The target was a group II intron maturase-specific domain-containing protein from Pasteuria penetrans, possibly just one domain of it.

Target sequence: MGFVPAISQKSKSKIARQVGKLGIPSRVGIDLEEIANLLHAKLMGWLTYYGAFYPSAIRSFLRDHIDQVLARWATKKYKKLNNWKKALRWVRYIRGKYRRLFVHWHLNRTRS

The binder was an antibody Fv, numbered sequentially along each chain.

Starting sequences: VH: QVQLQQPGSELVRPGASVKLSCKASGYTYSFINVHWVKQRPGQGLEWIGNIYYYNGSTNYNEKFKRKATLTVDTSSNTAYMELSSLTSEDSAVYFCTVLPFKYWGQGTSVTVSS VL: DVVMTQTPLSLPVSLGDQASISCRSSQSLLDFDGENKLHWYLQKPGQSPKLLIYKVSNRASGVPDRFSGSGSGTDFTLKISRVEAEDLGVYFCSQVDFDTATFGGGTKLEIK

Structure prediction before any mutation:
């Protein structure tokens, strides 16, 4: 049996709501490390809890969701990143360069 | 307001080691990244390295790779730097700093004396 | 490795004069987000360095408007429009990111 269990839509929606309560896209007065501080405990908790049985699914969801939240924030904070395409490119750039800054970028592998 | 507490001075013998502390307070979240900087009397600033708080990952200036060891204690919100095999060239003030280089500790003056 | 070169090494001035300090980097400091990651610090005698100007031209909290920064790419300048006795000390330029830092050699501002 090669079936890998998927994380439920209900769980994904709960995570998205908890991230949404932080209001990250409108926080243009703080810098990227401060956003990492805001998210750190939640990211660790989700990676630990869901990673026990859904390691691929939780990592993929967090990368897609959190990195889009960061891109929205970047469009509001940086004049040069004033459209979605540029902001997504920027997020991919900083993810590659600063893989240690966000725990969901660093723990993307199966073992730490 | 972030505050970084460092001991004021350390007097140590040549060949010994010293472990310097940097305790953060006044920040509502764990800070992620601590940098260390060396300044000899009358000299400029040299970056030693940094450490990520939550997993202990480090980057070192090549000059300090065999001299300095950075660690963290998450339970006490304290970063440490150990300097080994001390010589007179290690007599300096050592600063910790965060966000990046926005908040600085007061520095620890290390004197290596026979 | 980025090399930061400051000139002059020593800058004797009279009170009320304008002072100008140059910082050159061996590589462009312009990042993908359109920001030049160049900062200025003042270290007064017996004190730790203090952030003066961040990202070329933004004054840190409590910094008087007689301090201004300019430049882009590899060439940067700090100006003090009317030097006061409290401005004495050593000025450092720096490029920093989350995983490294480089400092200029410093410029000592001293009264004639």
């Amino acid at each position: 049996m090669g079936f890998v269990p998927a994380i439920s839509q209900k769980s994904k929606s709960k995570i998205a709501r908890q991230v949404g309560k932080l209001g990250i896209p409108s926080r243009v007065g703080i810098d990227l490390e401060e956003i990492a501080n805001l998210l750190h405990a939640k990211l660790m908790g989700w990676l630990t809890y869901y990673g026990a049985f859904y390691p691929s699914a939780i990592r993929s969801f967090l990368r897609d969701h959190i990195d889009q939240v960061l891109a929205r924030w970047a469009t509001k904070k940086y004049k040069k990143l004033n459209n979605w395409k540029k902001a997504l490119r920027w997020v991919r750039y900083i993810r590659g360069k600063y893989r240690r800054l966000f725990v969901h970028w660093h723990l993307n592998r199966t073992r730490s | 307001q972030v505050q970084l507490q460092q001991p004021g001075s350390e007097l140590v013998r040549p060949g010994a080691s010293v472990k310097l502390s940097c305790k953060a307070s006044g920040y509502t979240y764990s800070f992620i990244n601590v940098h260390w900087v060396k300044q000899r009397p009358g000299q400029g600033l040299e970056w030693i390295g940094n450490i990520y708080y939550y997993n202990g990952s480090t980057n070192y200036n090549e000059k300090f790779k065999r001299k300095a060891t950075l660690t963290v204690d998450t339970s006490s919100n304290t970063a440490y730097m150990e300097l080994s095999s001390l010589t007179s060239e290690d007599s300096a003030v050592y600063f910790c700093t965060v966000l990046p280089f926005k908040y600085w500790g007061q520095g620890t003056s290390v004197t290596v004396s026979s | 490795d980025v090399v930061m070169t400051q000139t002059p090494l020593s800058l004797p001035v009279s009170l009320g004069d304008q002072a100008s300090i140059s910082c050159r980097s061996s590589q462009s400091l312009l990042d993908f987000d359109g920001e030049n990651k160049l900062h200025w610090y003042l270290q007064k005698p017996g004190q730790s360095p203090k952030l003066l100007i961040y990202k070329v031209s933004n004054r840190a909290s409590g910094v008087p408007d007689r301090f201004s920064g300019s430049g882009s790419g590899t060439d940067f300048t700090l100006k003090i429009s009317r030097v006061e006795a409290e401005d004495l000390g050593v000025y450092f330029c720096s490029q920093v990111d989350f995983d490294t830092a480089t400092f200029g050699g410093g410029t000592k501002l001293e009264i004639k």

The site included target helices carrying E33, N37, H40, W90 and Y93, and loops carrying Y78, L81 and Y98 through L101. All structures were predicted, and every verdict on binding was computed from them rather than measured. Each candidate was compared with the parent sequence, meaning the best design up to that point.

## Candidate 1: light-chain D97F

In CDR-L3, D97 hydrogen-bonded to target Y98 and lay against it. With phenylalanine, the candidate ranked worse. The new ring only grazed Y98, and hydrogen bonds elsewhere to target R100 and Y93 disappeared. This position probably needed a polar partner for the tyrosine.

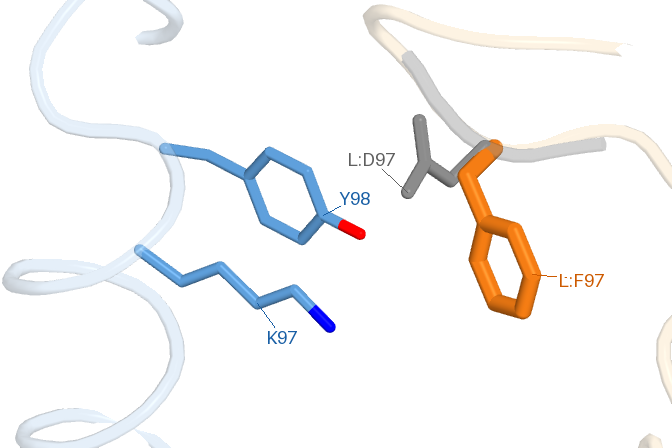
Light-chain D97F near target K97 and Y98, with the old side chain gray, the new one orange and target residues blue. Only one of the repeated predictions is pictured each time, with dashes for its possible hydrogen bonds; some don't hold up in repeat predictions, and the text doesn't count them.

## Candidate 2: heavy-chain I32R

I32 in CDR-H1 rested on target A36 and N37. The arginine version scored below the parent sequence. It hydrogen-bonded to target N37 and the L101 backbone but left A36. Those bonds may not have repaid the cost of confining a long, charged side chain.

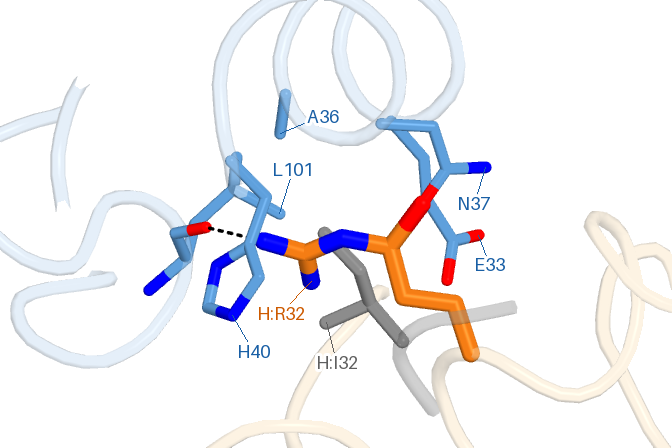
Heavy-chain I32R with target A36, N37 and L101.

## Candidate 3: heavy-chain N33Y and light-chain F98M

Heavy-chain N33 in CDR-H1 only brushed target E33, while light-chain F98 in CDR-L3 contacted target L32, E33, Y98 and L101. Together the swaps ranked far worse, and the complex could not be modelled reliably. Crowding by tyrosine or loss of the phenylalanine ring could have been responsible.

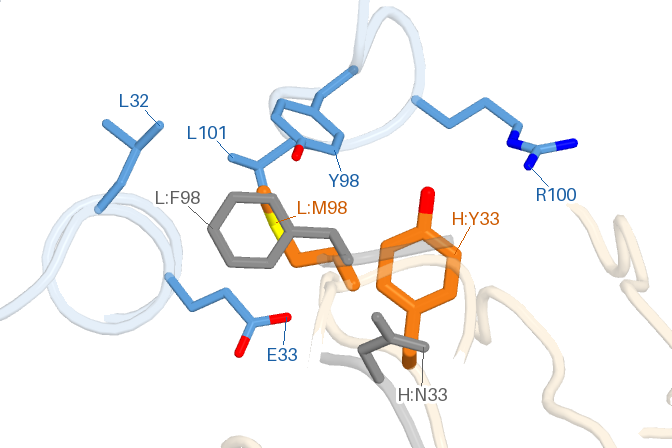
Heavy-chain N33Y and light-chain F98M near target L32, E33, Y98 and L101.

## Candidate 4: heavy-chain N33G

This swap removed the side chain that skimmed target E33. It scored about level with the parent sequence, which was kept. Glycine made no consistent contact. Heavy-chain Y54 picked up target H106, while CDR-L1 gave up some contacts. The asparagine apparently contributed little at this stage.

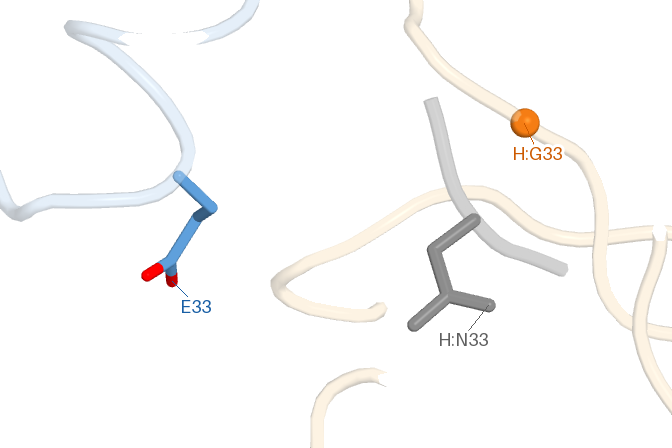
Heavy-chain N33G beside target E33.

## Candidate 5: light-chain F32Y and D99S

F32 in CDR-L1 lay against target R89, W90 and Y93, and D99 in CDR-L3 had only marginal contact with target K97 and Y98. The pair ranked worse. No dependable binding geometry emerged, so the contacts offered no explanation, and neither swap could be singled out.

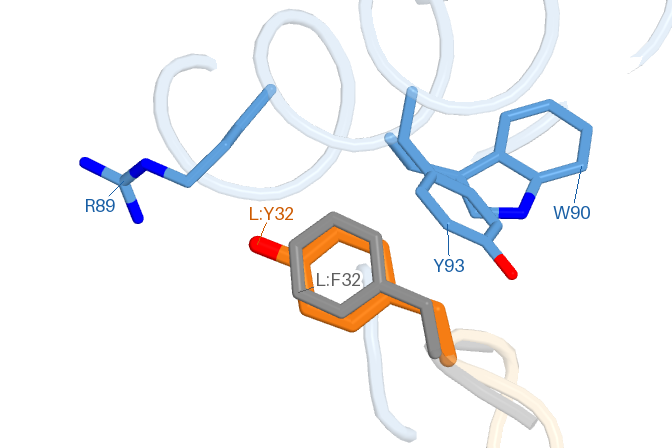
Light-chain F32Y with target R89, W90 and Y93.

## Candidate 6: heavy-chain N33H

Histidine replaced the asparagine at the edge of target E33. The result fell far below the parent sequence, with the antibody's placement uncertain. Since glycine had been tolerated, the ring was plausibly too bulky.

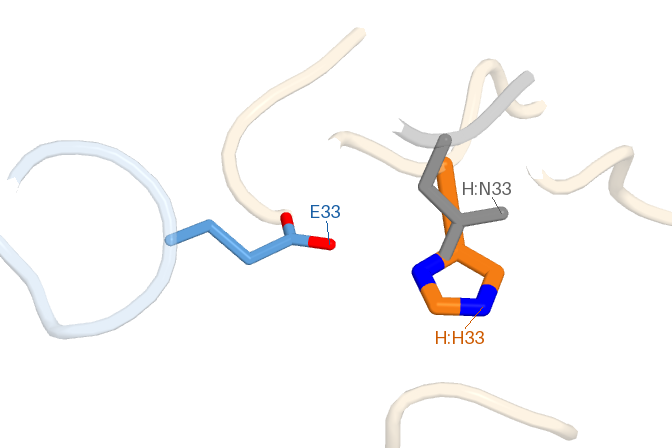
Heavy-chain N33H beside target E33.

## Candidate 7: light-chain F98P

Proline replaced the ring that reached target L32, E33, Y98 and L101. This candidate ranked better and became the parent sequence.

Proline kept only target Y98 and L101, but the heavy chain gained contacts: N33 hydrogen-bonded to target E33, and I32 and Y52 reached target L101. Heavy-chain I32 lost its packing on target N37, and N59 its bond to target R100. The smaller residue may have made room for the heavy chain while stiffening CDR-L3.

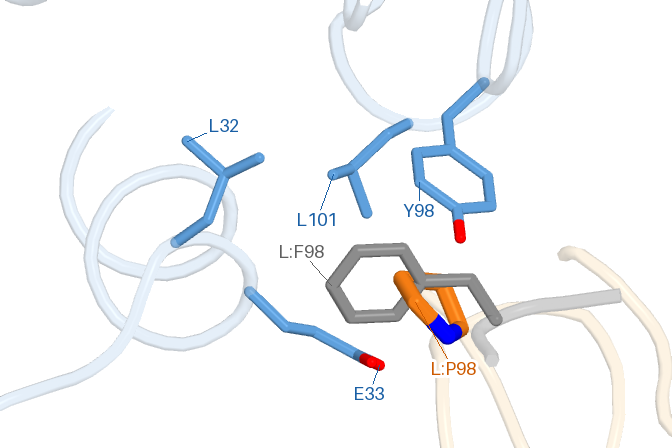
Light-chain F98P with target L32, E33, Y98 and L101.

## Candidate 8: light-chain F32Q and D99Y

F32 still sat on target R89, W90 and Y93, and D99 hardly reached target K97 and Y98. The double swap scored above the parent sequence, and both changes were carried forward.

Glutamine touched only target Y93. The new tyrosine lay against target Y98 and R100 and hydrogen-bonded to the backbone of Y98, R99 and R100. The antibody also shifted, with heavy-chain I32 trading target H40 and L101 for packing on E34 and N37. A ring with a hydroxyl seemed well suited to that target loop, but neither swap was tested alone, so the credit belonged to the pair.

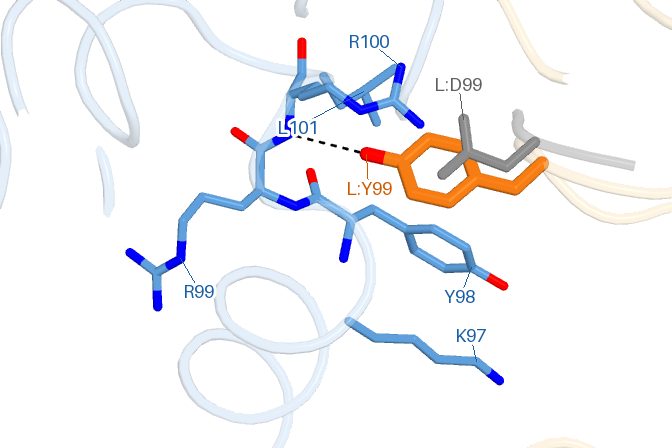
Light-chain D99Y with target Y98, R99, R100 and L101.

## Candidate 9: heavy-chain N33M

By now, N33 hydrogen-bonded to target E33. Methionine ranked far worse and gave no trustworthy model of the complex. It could not donate that bond, and like histidine and tyrosine it was larger than asparagine, which suggested a cramped position.

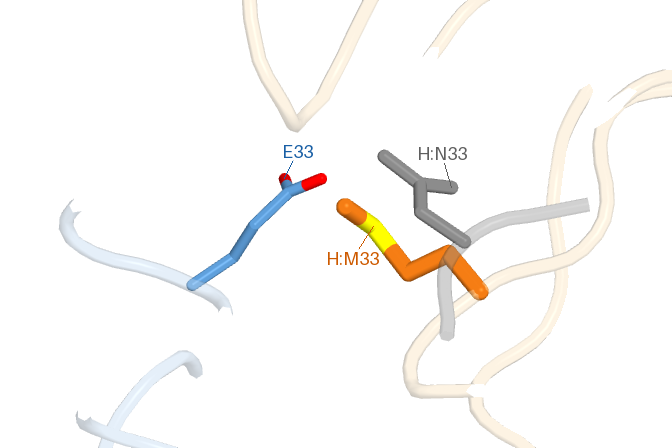
Heavy-chain N33M near target E33, overlaid on the parent sequence's pose.

## Candidate 10: light-chain D33Y

D33 in CDR-L1 contacted target Y78 and W90. Tyrosine scored far below the parent sequence. It kept both contacts and added target L81, but the antibody moved, and heavy-chain Y52 lost target E33 and L101. Despite some new heavy-chain contacts, accommodating the rigid ring probably disturbed the overall fit.

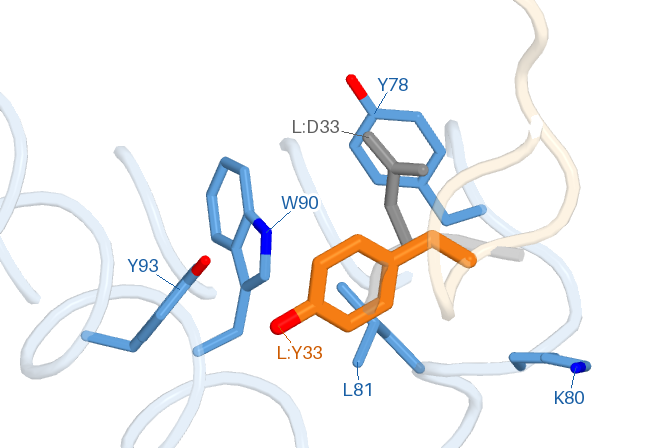
Light-chain D33Y with target Y78, L81 and W90.

## Candidate 11: heavy-chain Y54N

Y54 in CDR-H2 covered target A36, N37 and H40, bonded to H40 through its own backbone, and hydrogen-bonded to the target L101 backbone. With asparagine the ranking was far worse, and the predicted arrangement was unreliable. The short amide presumably could not bridge the target's helix and loop.

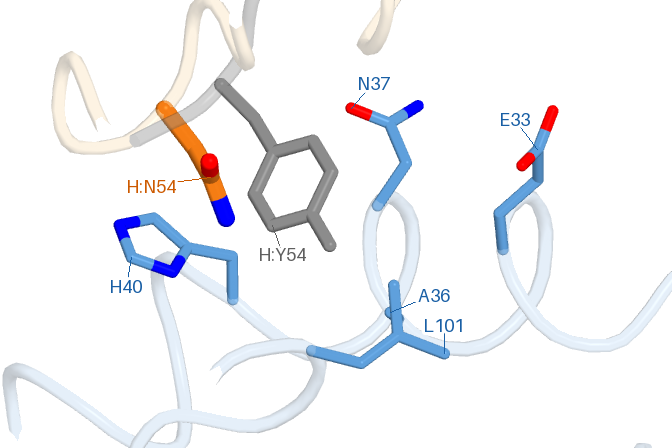
Heavy-chain Y54N near target A36, N37, H40 and L101, overlaid on the parent sequence's pose.

## Candidate 12: heavy-chain Y52R

Y52, also in CDR-H2, leaned on target E33 and L101. The swap ranked far worse, leaving no convincing docked structure. Arginine could in principle pair with the glutamate, but a flat ring likely suited the leucine better.

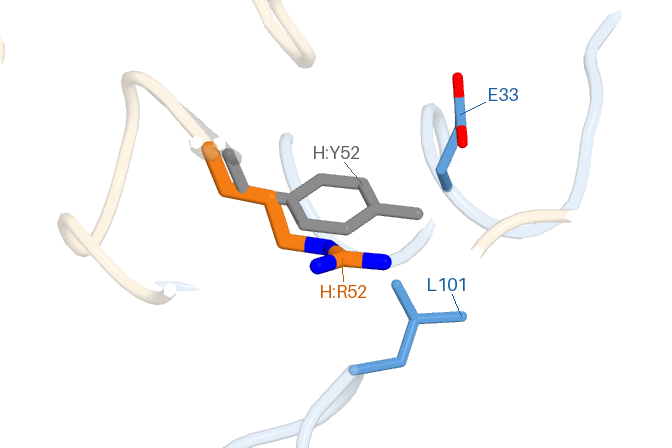
Heavy-chain Y52R near target E33 and L101, overlaid on the parent sequence's pose.

## Candidate 13: light-chain K55L

K55 in CDR-L2 had begun with a salt bridge to target D31 but now scarcely touched it. Leucine scored far below the parent sequence, with no settled placement. So faint a contact did not explain the drop, though the lysine may have supplied longer-range attraction or supported neighboring loops.

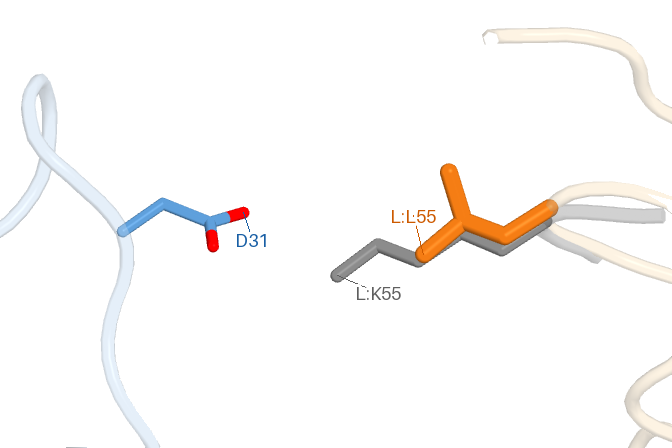
Light-chain K55L near target D31, overlaid on the parent sequence's pose.

## Candidate 14: light-chain D33R

Arginine replaced the aspartate against target Y78 and W90. It ranked better and was carried forward.

The arginine contacted target Y78, L81 and W90 and hydrogen-bonded to Y78. Light-chain Q32 gained target W90, and light-chain D97 bonded to target Y98, while light-chain Y99 lost its bond to that residue's backbone. Tyrosine had reached the same residues, so added surface was not enough. Arginine's flexibility and polar tip probably let it fit without displacing the antibody.

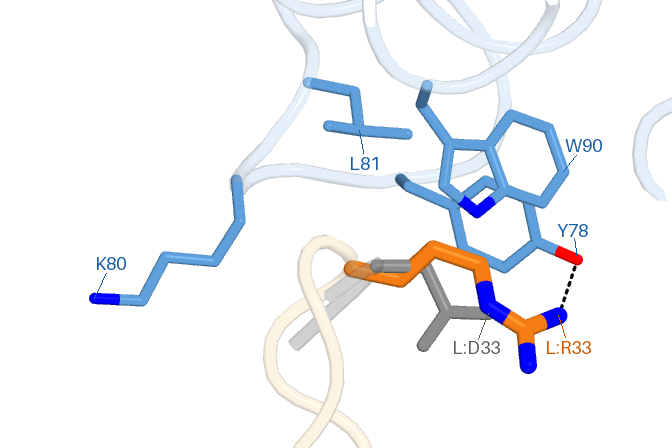
Light-chain D33R with target Y78, L81 and W90.

## Candidate 15: heavy-chain K102R

K102 in CDR-H3 had no persistent target contact. The ranking was essentially unchanged, so lysine stayed. Arginine kept the charge and also failed to engage the target, which likely explained the tie.

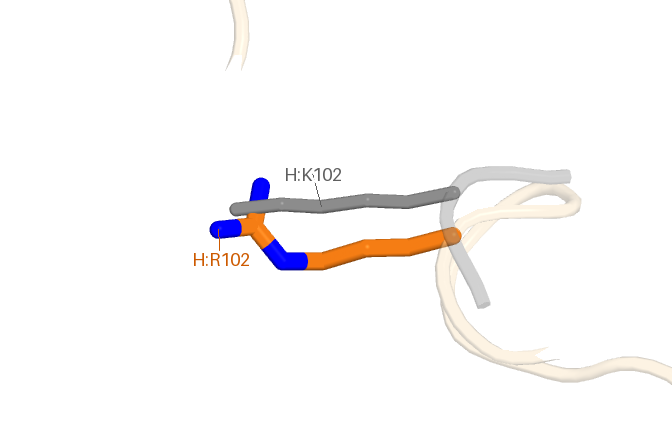
Heavy-chain K102R, with no target residue close enough to draw.

## Candidate 16: heavy-chain S30T

S30 in CDR-H1 likewise made no regular contact. Threonine scored about the same and was not kept. It stayed clear of the target too, although heavy-chain I32 gained target E33 and heavy-chain T58 lost its backbone bond to target R100. The extra methyl group seemed to matter little.

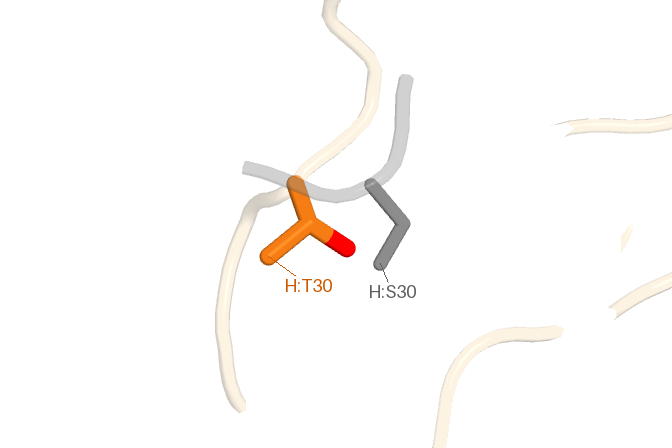
Heavy-chain S30T, with no target residue close enough to draw.

## The resulting design

Candidate 14 was the best overall, carrying light-chain F32Q, D33R, F98P and D99Y. It ranked far better than the start, with a confidently predicted interface.

Final sequences: VH: QVQLQQPGSELVRPGASVKLSCKASGYTYSFINVHWVKQRPGQGLEWIGNIYYYNGSTNYNEKFKRKATLTVDTSSNTAYMELSSLTSEDSAVYFCTVLPFKYWGQGTSVTVSS VL: DVVMTQTPLSLPVSLGDQASISCRSSQSLLDQRGENKLHWYLQKPGQSPKLLIYKVSNRASGVPDRFSGSGSGTDFTLKISRVEAEDLGVYFCSQVDPYTATFGGGTKLEIK

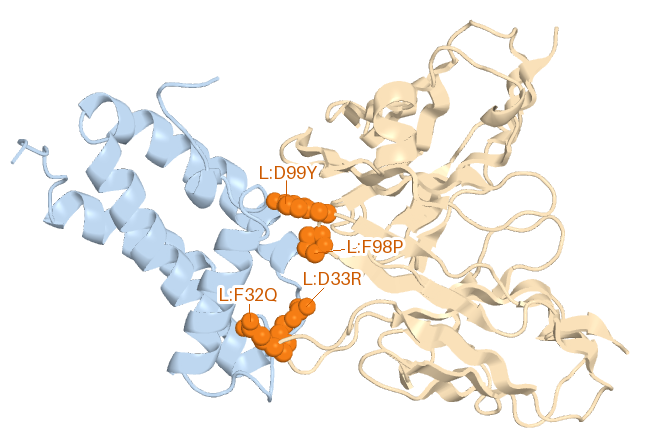
The final complex, with the target pale blue, the binder pale orange and side chains that differ from the start as orange spheres.

In the heavy chain, the predictions favored tyrosines at 52 and 54, spanning target E33, A36, N37, H40 and L101, with isoleucine at 32 and a small residue at 33, where asparagine bonded to target E33. Heavy-chain N55, S57, T58 and N59 supplied hydrogen bonds around target R100.

In the light chain, they favored aspartate at 97 and compact proline at 98 against target Y98, and tyrosine at 99 along the target R99 and R100 backbone, tested only together with glutamine at 32. Light-chain 33 did best with flexible arginine across target Y78, L81 and W90.

The changes to avoid, by these predictions, were bulk at heavy-chain 33, arginine at heavy-chain 32 or 52, a short side chain at heavy-chain 54, aromatic rings at light-chain 33 or 97, and leucine in place of light-chain K55.